# Reading an Interface One Mutation at a Time

## The starting design and its partner

The target was an integron gene cassette protein, one of many encoded on the small mobile elements that bacteria capture and exchange. The binder was a helical miniprotein of 91 residues. Structures were modelled, and whether a mutation strengthened, weakened or preserved binding was likewise computed, not measured.

Target sequence: MDSRAFTKLIEFLEKVLAIKGSIAHGSEESENWWVKFTIDTTHHLAWHTVQELGHVLNYLSLEERLPTSFYPVSPPPYMNGGPNDFLSWVIECENTEFRPGTCAEWLEGRLPRPVNDTSMWEID

Starting binder sequence: MRYRRFSSRPAAELLLEQFDKAESVNEKMFYLFALFFLVINVARKTDPEAAEKIKELFVEASKALRSGDEPSARDYLYEMKEILEEIEERQ

Predicted complex (target, then binder):
């Protein structure tokens, strides 16, 4: 998959406040495409961002409406600088006919600004 | 770079460790979500019954955390990790 296919999705994810650092991307011929990024665990919207990404990419996928998955990966130990840096997150799609730009369009309904009502997740 | 270079089991162990070390409910919720998304994506591909159990465990862990019952929440997270381990042993 040409790198230019990722531009819309990468530019969209760069607007998400809790996502930090560079956004990597790749594909394996006709088998998949993926993007990889870090979520700042100290950001007050970090878990809200994870929830919204999971709602779109995982929940709809469990209902067979999208061919996407969203999950954490552990980097090699020497890249784990502490709690805030030990995880990366991957959006993956095993159907290359579902384009990264279309994925961005599905995310626009809930991001880049997640719902700021955190009563469900903030008990303090 | 292949996204599957790292085993799921070490990631799950790290997430439980980070959950235990986390000092606030917000941080614990983050690691609960992280573990759930790791495990559910493995289970949904291979074992729909396990995927349903994992969803139930996630709901119960969330409820326990919101009520301040961190020991119960921790037990539910551990059950999710055990399910992941069982799925991967069958592979």
């Amino acid at each position: 998959m040409d790198s230019r296919a990722f531009t819309k999705l990468i530019e969209f994810l760069e607007k998400v406040l809790a996502i930090k650092g560079s956004i990597a991307h790749g594909s394996e011929e006709s088998e998949n495409w993926w993007v990889k990024f870090t979520i700042d665990t100290t950001h007050h919207l970090a878990w809200h961002t994870v929830q919204e990404l999971g709602h779109v990419l995982n929940y709809l996928s469990l209902e067979e409406r999208l061919p996407t998955s969203f999950y954490p990966v552990s980097p090699p130990p020497y890249m784990n600088g502490g709690p805030n840096d030990f995880l990366s997150w991957v959006i993956e799609c095993e159907n290359t006919e579902f384009r990264p730009g279309t994925c961005a369009e599905w995310l626009e309904g809930r991001l880049p600004r997640p719902v700021n009502d955190t009563s469900m997740w903030e008990i303090d | 770079m292949r996204y599957r270079r790292f085993s799921s089991r070490p990631a799950a162990e790290l997430l439980l460790e980070q959950f235990d070390k986390a000092e606030s409910v917000n941080e614990k919720m983050f690691y609960l979500f992280a573990l759930f998304f790791l495990v559910i994506n493995v289970a949904r591909k291979t074992d729909p019954e396990a995927a349903e159990k994992i969803k139930e465990l996630f709901v119960e862990a969330s409820k326990a955390l919101r009520s301040g019952d961190e020991p119960s929440a921790r037990d539910y997270l551990y059950e999710m990790k055990e399910i992941l381990e069982e799925i991967e042993e069958r592979q």

In the starting model, helix 2 of the binder did most of the work. Its F30 sat among the target's I39, T41, A46, W47, V50 and W89. F33 lay against the target's V50 and Q51, and F37 against V50, G54, N58 and F70. Between them, the small A34 met the target's W89. Further along the helix, N41 and R44 hydrogen-bonded to the target around N58, S61, T68 and F70. The binder's N-terminal loop contributed F6, which rested on the target's S74, P75 and P76. This design was the first current lead. Each step below applied its mutations to whichever design led at the time.

## Helix 2 and its aromatic face

Step 1. Affinity of the binder for the target following F6L, Y31T and F37K, with the current lead as reference, was predicted to decrease sharply. The starting design stayed in place. F37 had packed on the target's V50, G54, N58 and F70, F6 on its S74, P75 and P76, while Y31 had only grazed T41 and L87. The variant's model was too uncertain to show new contacts. A likely contributor was F37K, which put a positive charge where a nonpolar ring had met V50 and F70, but the three mutations were not separated.

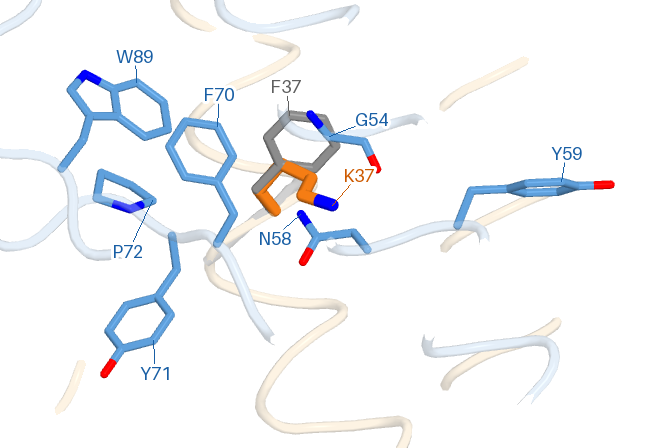
Close-up of F37K, laid onto the earlier design's pose, with the old side chain in gray, the new one in orange and the target's G54, N58, Y59, F70, Y71, P72 and W89 in blue. In every panel, a dashed line is a polar contact in that particular model; a bond that most other predictions lack is treated as absent in the text.

Step 2. Entry: L14R with I40Y, binder against the target, a predicted improvement on the current lead. Both mutations were carried forward. On helix 1, L14 had brushed the target's S74 and F86, and R14 made no steady contact in the new model. On helix 2, I40 had packed on the target's L62, whereas Y40 packed on L60. The binder shifted, bringing F36 and F37 onto L60 as well. R44 gave up its contacts with the target's S61 and L62 and gained a hydrogen bond to the backbone of N58. The larger, aromatic Y40 may have helped by covering L60, though the pair was never split.

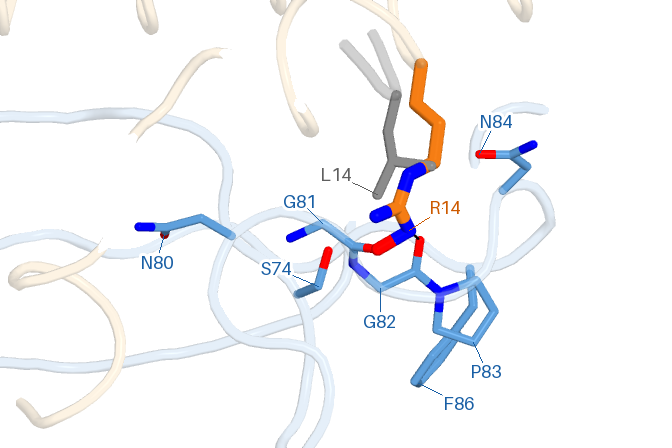
Close-up of L14R with the target's S74, N80, G81, G82, P83, N84 and F86.

Step 3. With R2F, F37I and E86G, the binder appeared, by prediction, to bind the target much less tightly. The step 2 design remained the lead. F37 had packed on the target's V50, G54, L60, F70 and W89, but I37 made only light contact with V50, N58, F70, Y71 and P72. R2 lost its slight touch on the target's P76 and M79, and position 86 touched nothing before or after. The binder also shifted, and N26 let go of the target's W47. Isoleucine is smaller than phenylalanine and has no ring, which probably explains the thinner contact at position 37.

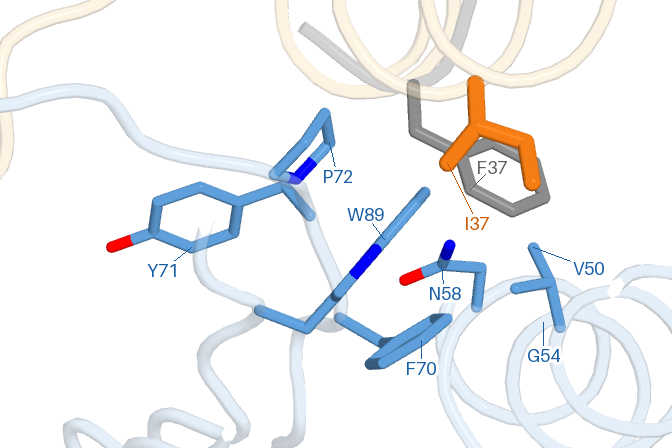
Close-up of F37I with the target's V50, G54, N58, F70, Y71, P72 and W89.

Step 4. In the A34I and R44Q variant, the bond with the target was predicted to be far weaker than in the current lead, which was kept. A34 had packed on the target's P72 and W89. R44 had been a hub, hydrogen-bonding to the target's N58, Y59 and S69 and to the backbone of N58 and T68. No reliable placement emerged for either new side chain. Glutamine is shorter than arginine and uncharged, so it was probably less able to hold so many polar partners, but the bulkier I34 could equally have been at fault.

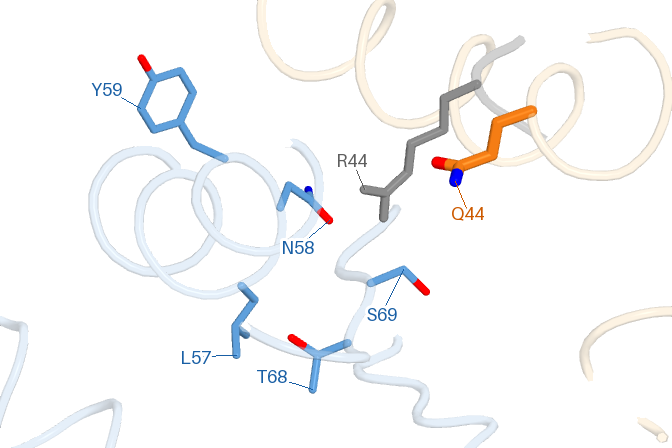
Close-up of R44Q with the target's L57, N58, Y59, T68 and S69.

Step 5. Benchmarked against the current lead, the R2F, F30M and Y40E variant ranked far lower for predicted binding, and it was set aside. F30 had filled a site formed by the target's I39, T41, A46, W47, V50, L87 and W89. M30 kept I39, T41, W47 and V50 but lost the rest. Y40 had packed on the target's L60, while E40 only grazed Y59. F2 lightly touched the target's K36. The binder shifted too, and N41 lost its hydrogen bond to the backbone of F70. Losing the aromatic ring at position 30 probably cost contact with W89, though Y40E may also have contributed.

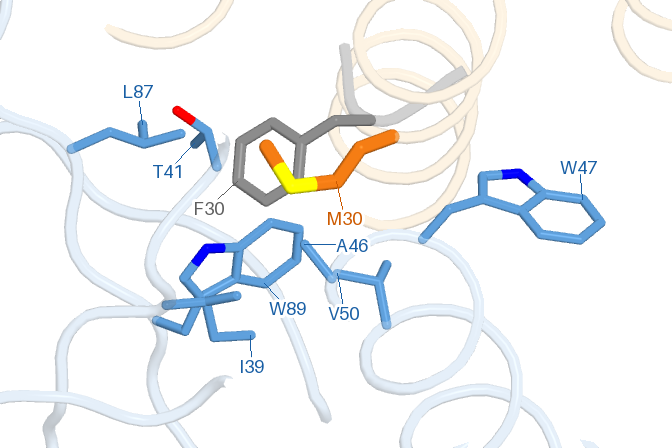
Close-up of F30M with the target's I39, T41, A46, W47, V50, L87 and W89.

## The N-terminal loop, helix 2 and helix 3

Step 6. Affinity of the binder for the target following R4K and A11K, with the current lead as reference, was predicted to decrease greatly. The lead did not change. In the loop, R4 had formed salt bridges with the target's E92 and E94, and K4 formed neither. Position 11, on helix 1, had no steady target contact with either residue. The binder shifted, and R44 lost a hydrogen bond to the target's N58. Lysine carries the same charge as arginine, so charge alone does not account for the lost salt bridges.

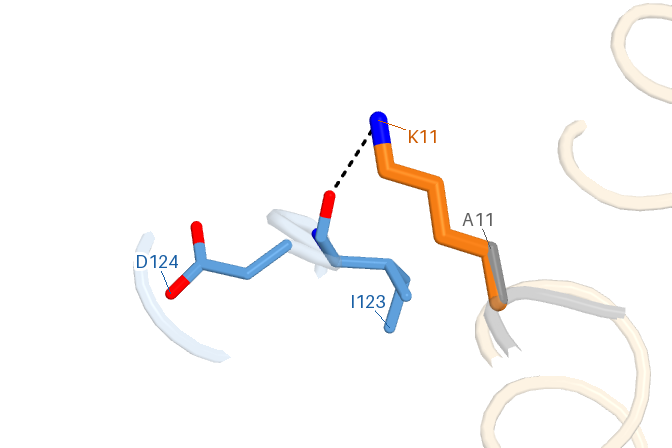
Close-up of A11K, with the old binder laid onto the new pose, beside the target's I123 and D124.

Step 7. Entry: F30Y with A34Y, binder against the target, a large predicted regression from the current lead. Neither mutation was kept. F30 had been enclosed by the target's I39, T41, A46, W47, V50, L87 and W89, and A34 had packed on P72 and W89. The model could not settle where the two tyrosines belonged. The pair added a polar hydroxyl to a mostly nonpolar site and much more bulk at position 34, so a poor fit is a reasonable inference, without saying which mutation mattered more.

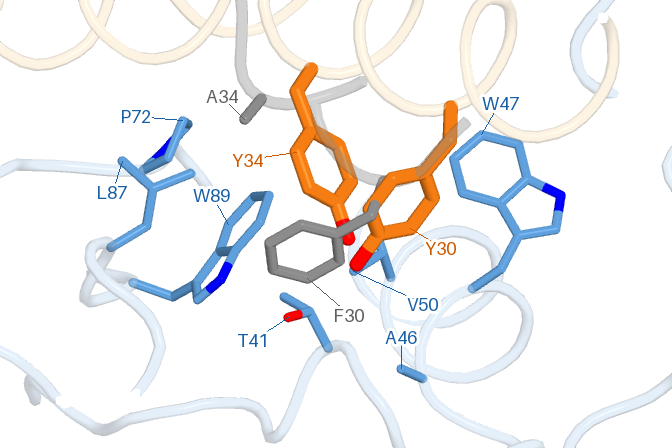
Close-up of F30Y and A34Y with the target's T41, A46, W47, V50, P72, L87 and W89.

Step 8. With R2F, S7E and S62L, the binder appeared, by prediction, to bind the target more tightly. All three mutations were carried forward. F2 packed on the target's E28, where R2 had only skimmed P76 and M79. S62, on helix 3, had touched nothing, but L62 packed on the target's T118 and W121. E7, like S7, made no steady contact. In the shifted pose, Y3 reached the target's W34, R5 hydrogen-bonded to Y71, and F33 met W121. R44 lost its hydrogen bond to the N58 side chain and its packing on Y59. The new nonpolar contact between L62 and W121 is a plausible source of the gain, but the three mutations were not tested apart.

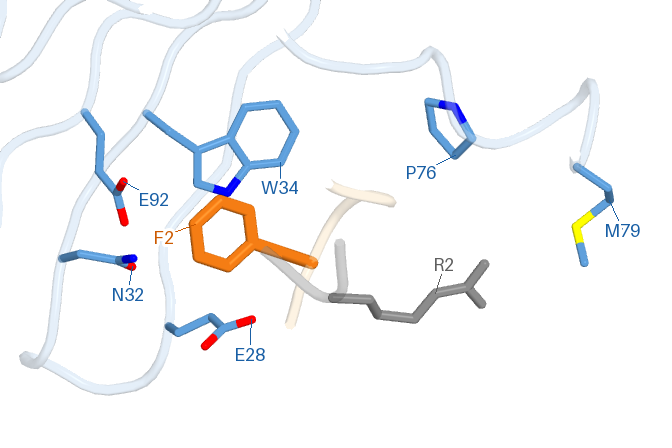
Close-up of R2F with the target's E28, N32, W34, P76, M79 and E92.

Step 9. In the F33Q and F36P variant, the bond with the target was predicted to be far weaker than in the current lead, which was retained. F33 had packed on the target's W47, V50, Q51 and W121. F36, on the same helix, had no steady target contact by this stage. Neither replacement could be placed with confidence. Q33 exchanged a nonpolar ring for a polar chain beside two tryptophans, a likely part of the problem, although proline at position 36 may have disturbed the helix.

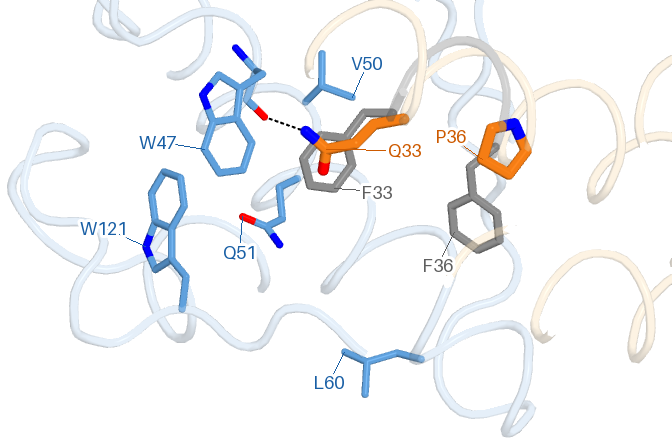
Close-up of F33Q and F36P with the target's W47, V50, Q51, L60 and W121.

Step 10. Benchmarked against the current lead, the E27Q, M29R and F33T variant ranked lower for predicted binding, and the lead stood. T33 formed a hydrogen bond to the target's W47 and still packed on V50, but no longer packed on W47, Q51 or W121. R29 stayed on the target's W47, as M29 had. Q27 made only slight contacts, as E27 had. Nearby, N26 lost both its hydrogen bond to W47 and its packing there. The single hydrogen bond from T33 probably did not make up for the lost aromatic surface.

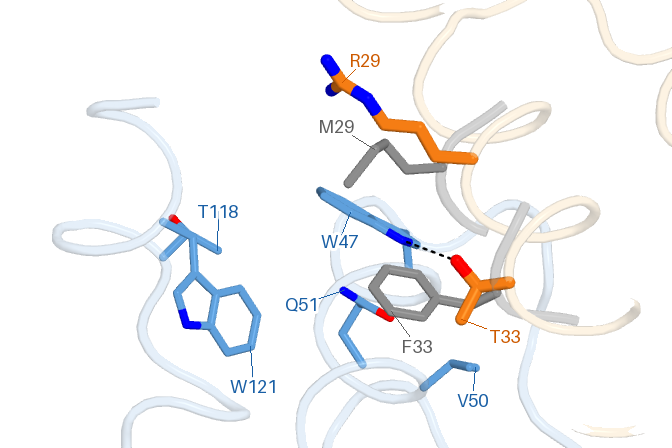
Close-up of F33T and M29R with the target's W47, V50, Q51, T118 and W121.

## Helix 1 and the tryptophan contacts

Step 11. Affinity of the binder for the target following L15F and F36G, with the current lead as reference, was predicted to decrease. The step 8 design continued as lead. F15 gained packing on the target's P72 and L87, where L15 had made no steady contact. F36 and G36 both lacked target contact. Elsewhere, F33 and F58 came away from the target's W121, and R44 lost its hydrogen bond to S69. Glycine is flexible and may have loosened helix 2, which would fit losses away from the mutated sites.

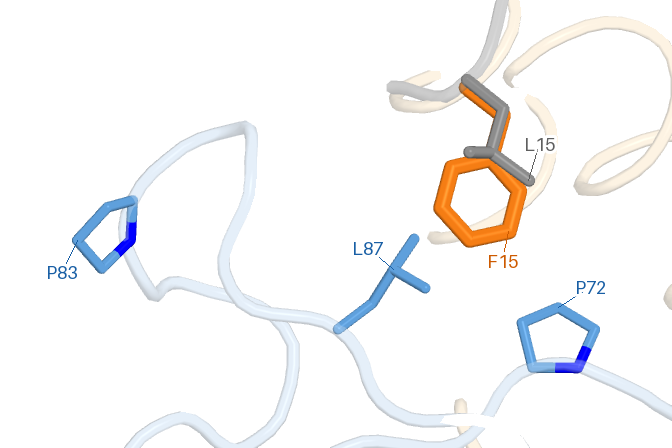
Close-up of L15F with the target's P72, P83 and L87.

Step 12. Entry: M1S, M29R and K55R, binder against the target, a predicted regression from the current lead. None was adopted. R29 still packed on the target's W47, S1 grazed W34, and R55 grazed L60. R14 gained packing on the target's F86 and R44 on Y59. Against that, F33 lost W121, and N41 lost its hydrogen bonds to the target's N58 and S69. Those losses match the lower ranking, but the contacts do not show which mutation caused them.

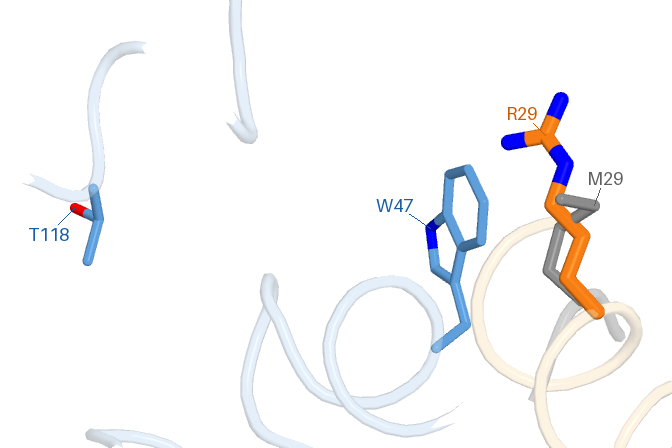
Close-up of M29R with the target's W47 and T118.

Step 13. With L15N, L38F and L62A, the binder appeared, by prediction, to bind the target far less tightly. The lead was unchanged. L38 had packed on the target's P72 and L62 on T118 and W121, while L15 had made no steady contact. The model gave no dependable position for the replacements. Alanine offers much less nonpolar surface than leucine, so L62A may have weakened the contact with W121, but the other two mutations cannot be excluded.

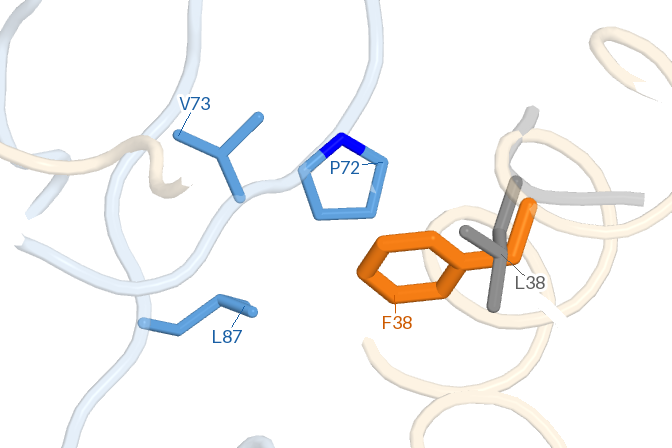
Close-up of L38F, laid onto the earlier design's pose, with the target's P72, V73 and L87.

Step 14. In the M29K, F33S and A34W variant, the bond with the target was predicted to be far weaker than in the current lead, and the mutations were dropped. M29 had packed on the target's W47, F33 on W47, V50, Q51 and W121, and A34 on W89. None of the new side chains settled into a trustworthy position. The likeliest strain was one of size: S33 was too small to replace the ring, and W34 was very large for a place that had held alanine.

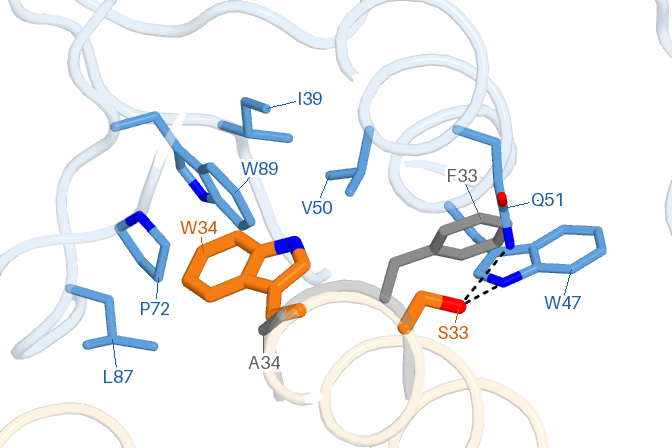
Close-up of A34W and F33S with the target's I39, W47, V50, Q51, P72, L87 and W89.

Step 15. Benchmarked against the current lead, the M29R and Y31F variant ranked lower for predicted binding, so the lead held. R29 again packed on the target's W47. F31 packed on T41, which Y31 had only brushed, and R44 gained a hydrogen bond to the target's N58. The one listed loss was R66 leaving T118. These contacts do not explain the drop.

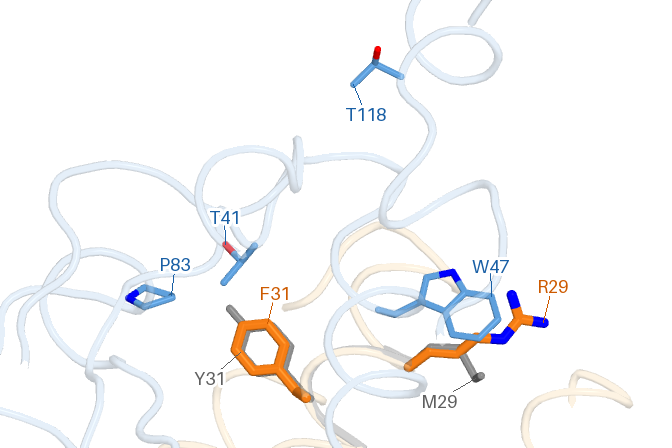
Close-up of M29R and Y31F with the target's T41, W47, P83 and T118.

Step 16. Affinity of the binder for the target following R14I and M29I, with the current lead as reference, was predicted to fall sharply. Neither mutation was kept. In the lead, R14 had hydrogen-bonded to the backbone of the target's G81 and packed on P83. I14 packed on F86 instead. I29 still packed on the target's W47. The binder shifted, and Y3 lost the target's W34, V73 and V90. Isoleucine's side chain cannot hydrogen-bond, so the link to G81 could not survive, though M29I may have added to the fall.

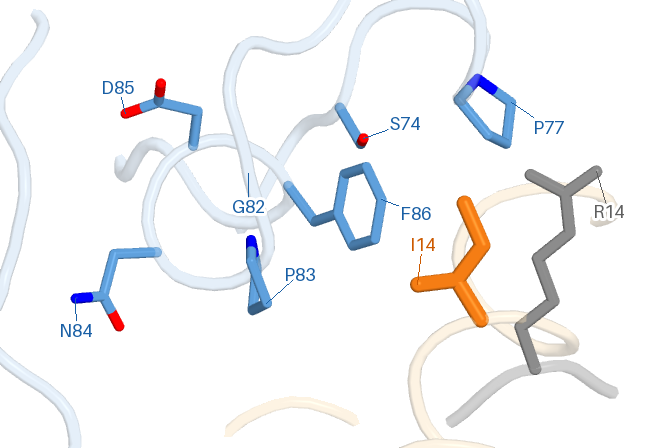
Close-up of R14I with the target's S74, P77, G82, P83, N84, D85 and F86.

Step 17. Entry: R4K with F33D, binder against the target, a large predicted regression from the current lead, which kept its place. D33 packed on the target's V50 and Q51 and hydrogen-bonded to Q51, but lost W47 and W121. K4 lost the light touches R4 had made on V73, S74 and P76. With the shift, F58 and L62 also left the target's W121, and R5 lost its hydrogen bond to Y71. A negative charge was probably a poor substitute for a ring beside the two tryptophans.

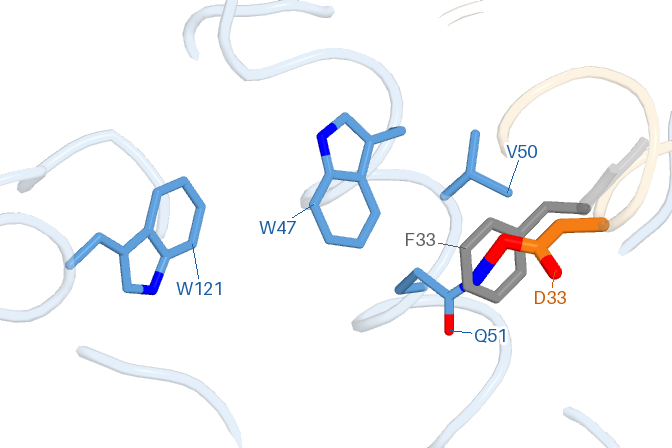
Close-up of F33D with the target's W47, V50, Q51 and W121.

## The assembled interface

The best design overall was the step 8 design, which carried R2F, S7E, L14R, I40Y and S62L. It was predicted to bind far better than the starting design, and its modelled interface was a confident one.

Final binder sequence: MFYRRFESRPAAERLLEQFDKAESVNEKMFYLFALFFLVYNVARKTDPEAAEKIKELFVEALKALRSGDEPSARDYLYEMKEILEEIEERQ

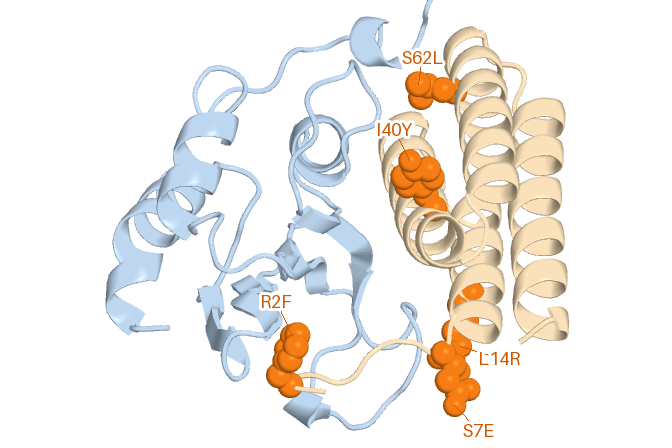
The whole final complex, with the target in pale blue, the binder in pale orange and the side chains that differ from the start as orange spheres.

## What this target wants from a binder

The predictions favor an aromatic face on helix 2. F30, F33 and F37 cover the target's W47, V50, F70, W89 and W121, and every replacement tried at these positions came with a lower ranking, whether polar, charged or simply not aromatic. Even tyrosine at position 30 was in a variant that fell far. Position 34, against W89, seems to want a small residue, since isoleucine, tyrosine and tryptophan all appeared in much weaker variants. All of these mutations had companions, so the pattern is suggestive, not proven.

Around that core, the predictions favor leucine at position 62 against T118 and W121, and arginine at position 14 for the backbone of G81. Arginine at position 44 suits the polar stretch around N58, T68 and S69. N41 in the same area, and Y3 and R5 near Y71 and E92, look useful from their contacts but were never mutated. M29 is best left alone for now: arginine, lysine and isoleucine there all accompanied losses, even where contact with W47 survived. F2 is less certain, because R2F appeared in two much weaker variants as well as in the best one.

What to avoid, on these predictions, is charge or lost aromatic surface beside the tryptophans, bulk at position 34, and proline or glycine at position 36 within helix 2. A new contact is not enough by itself: F15 and F31 both gained packing in variants that ranked lower.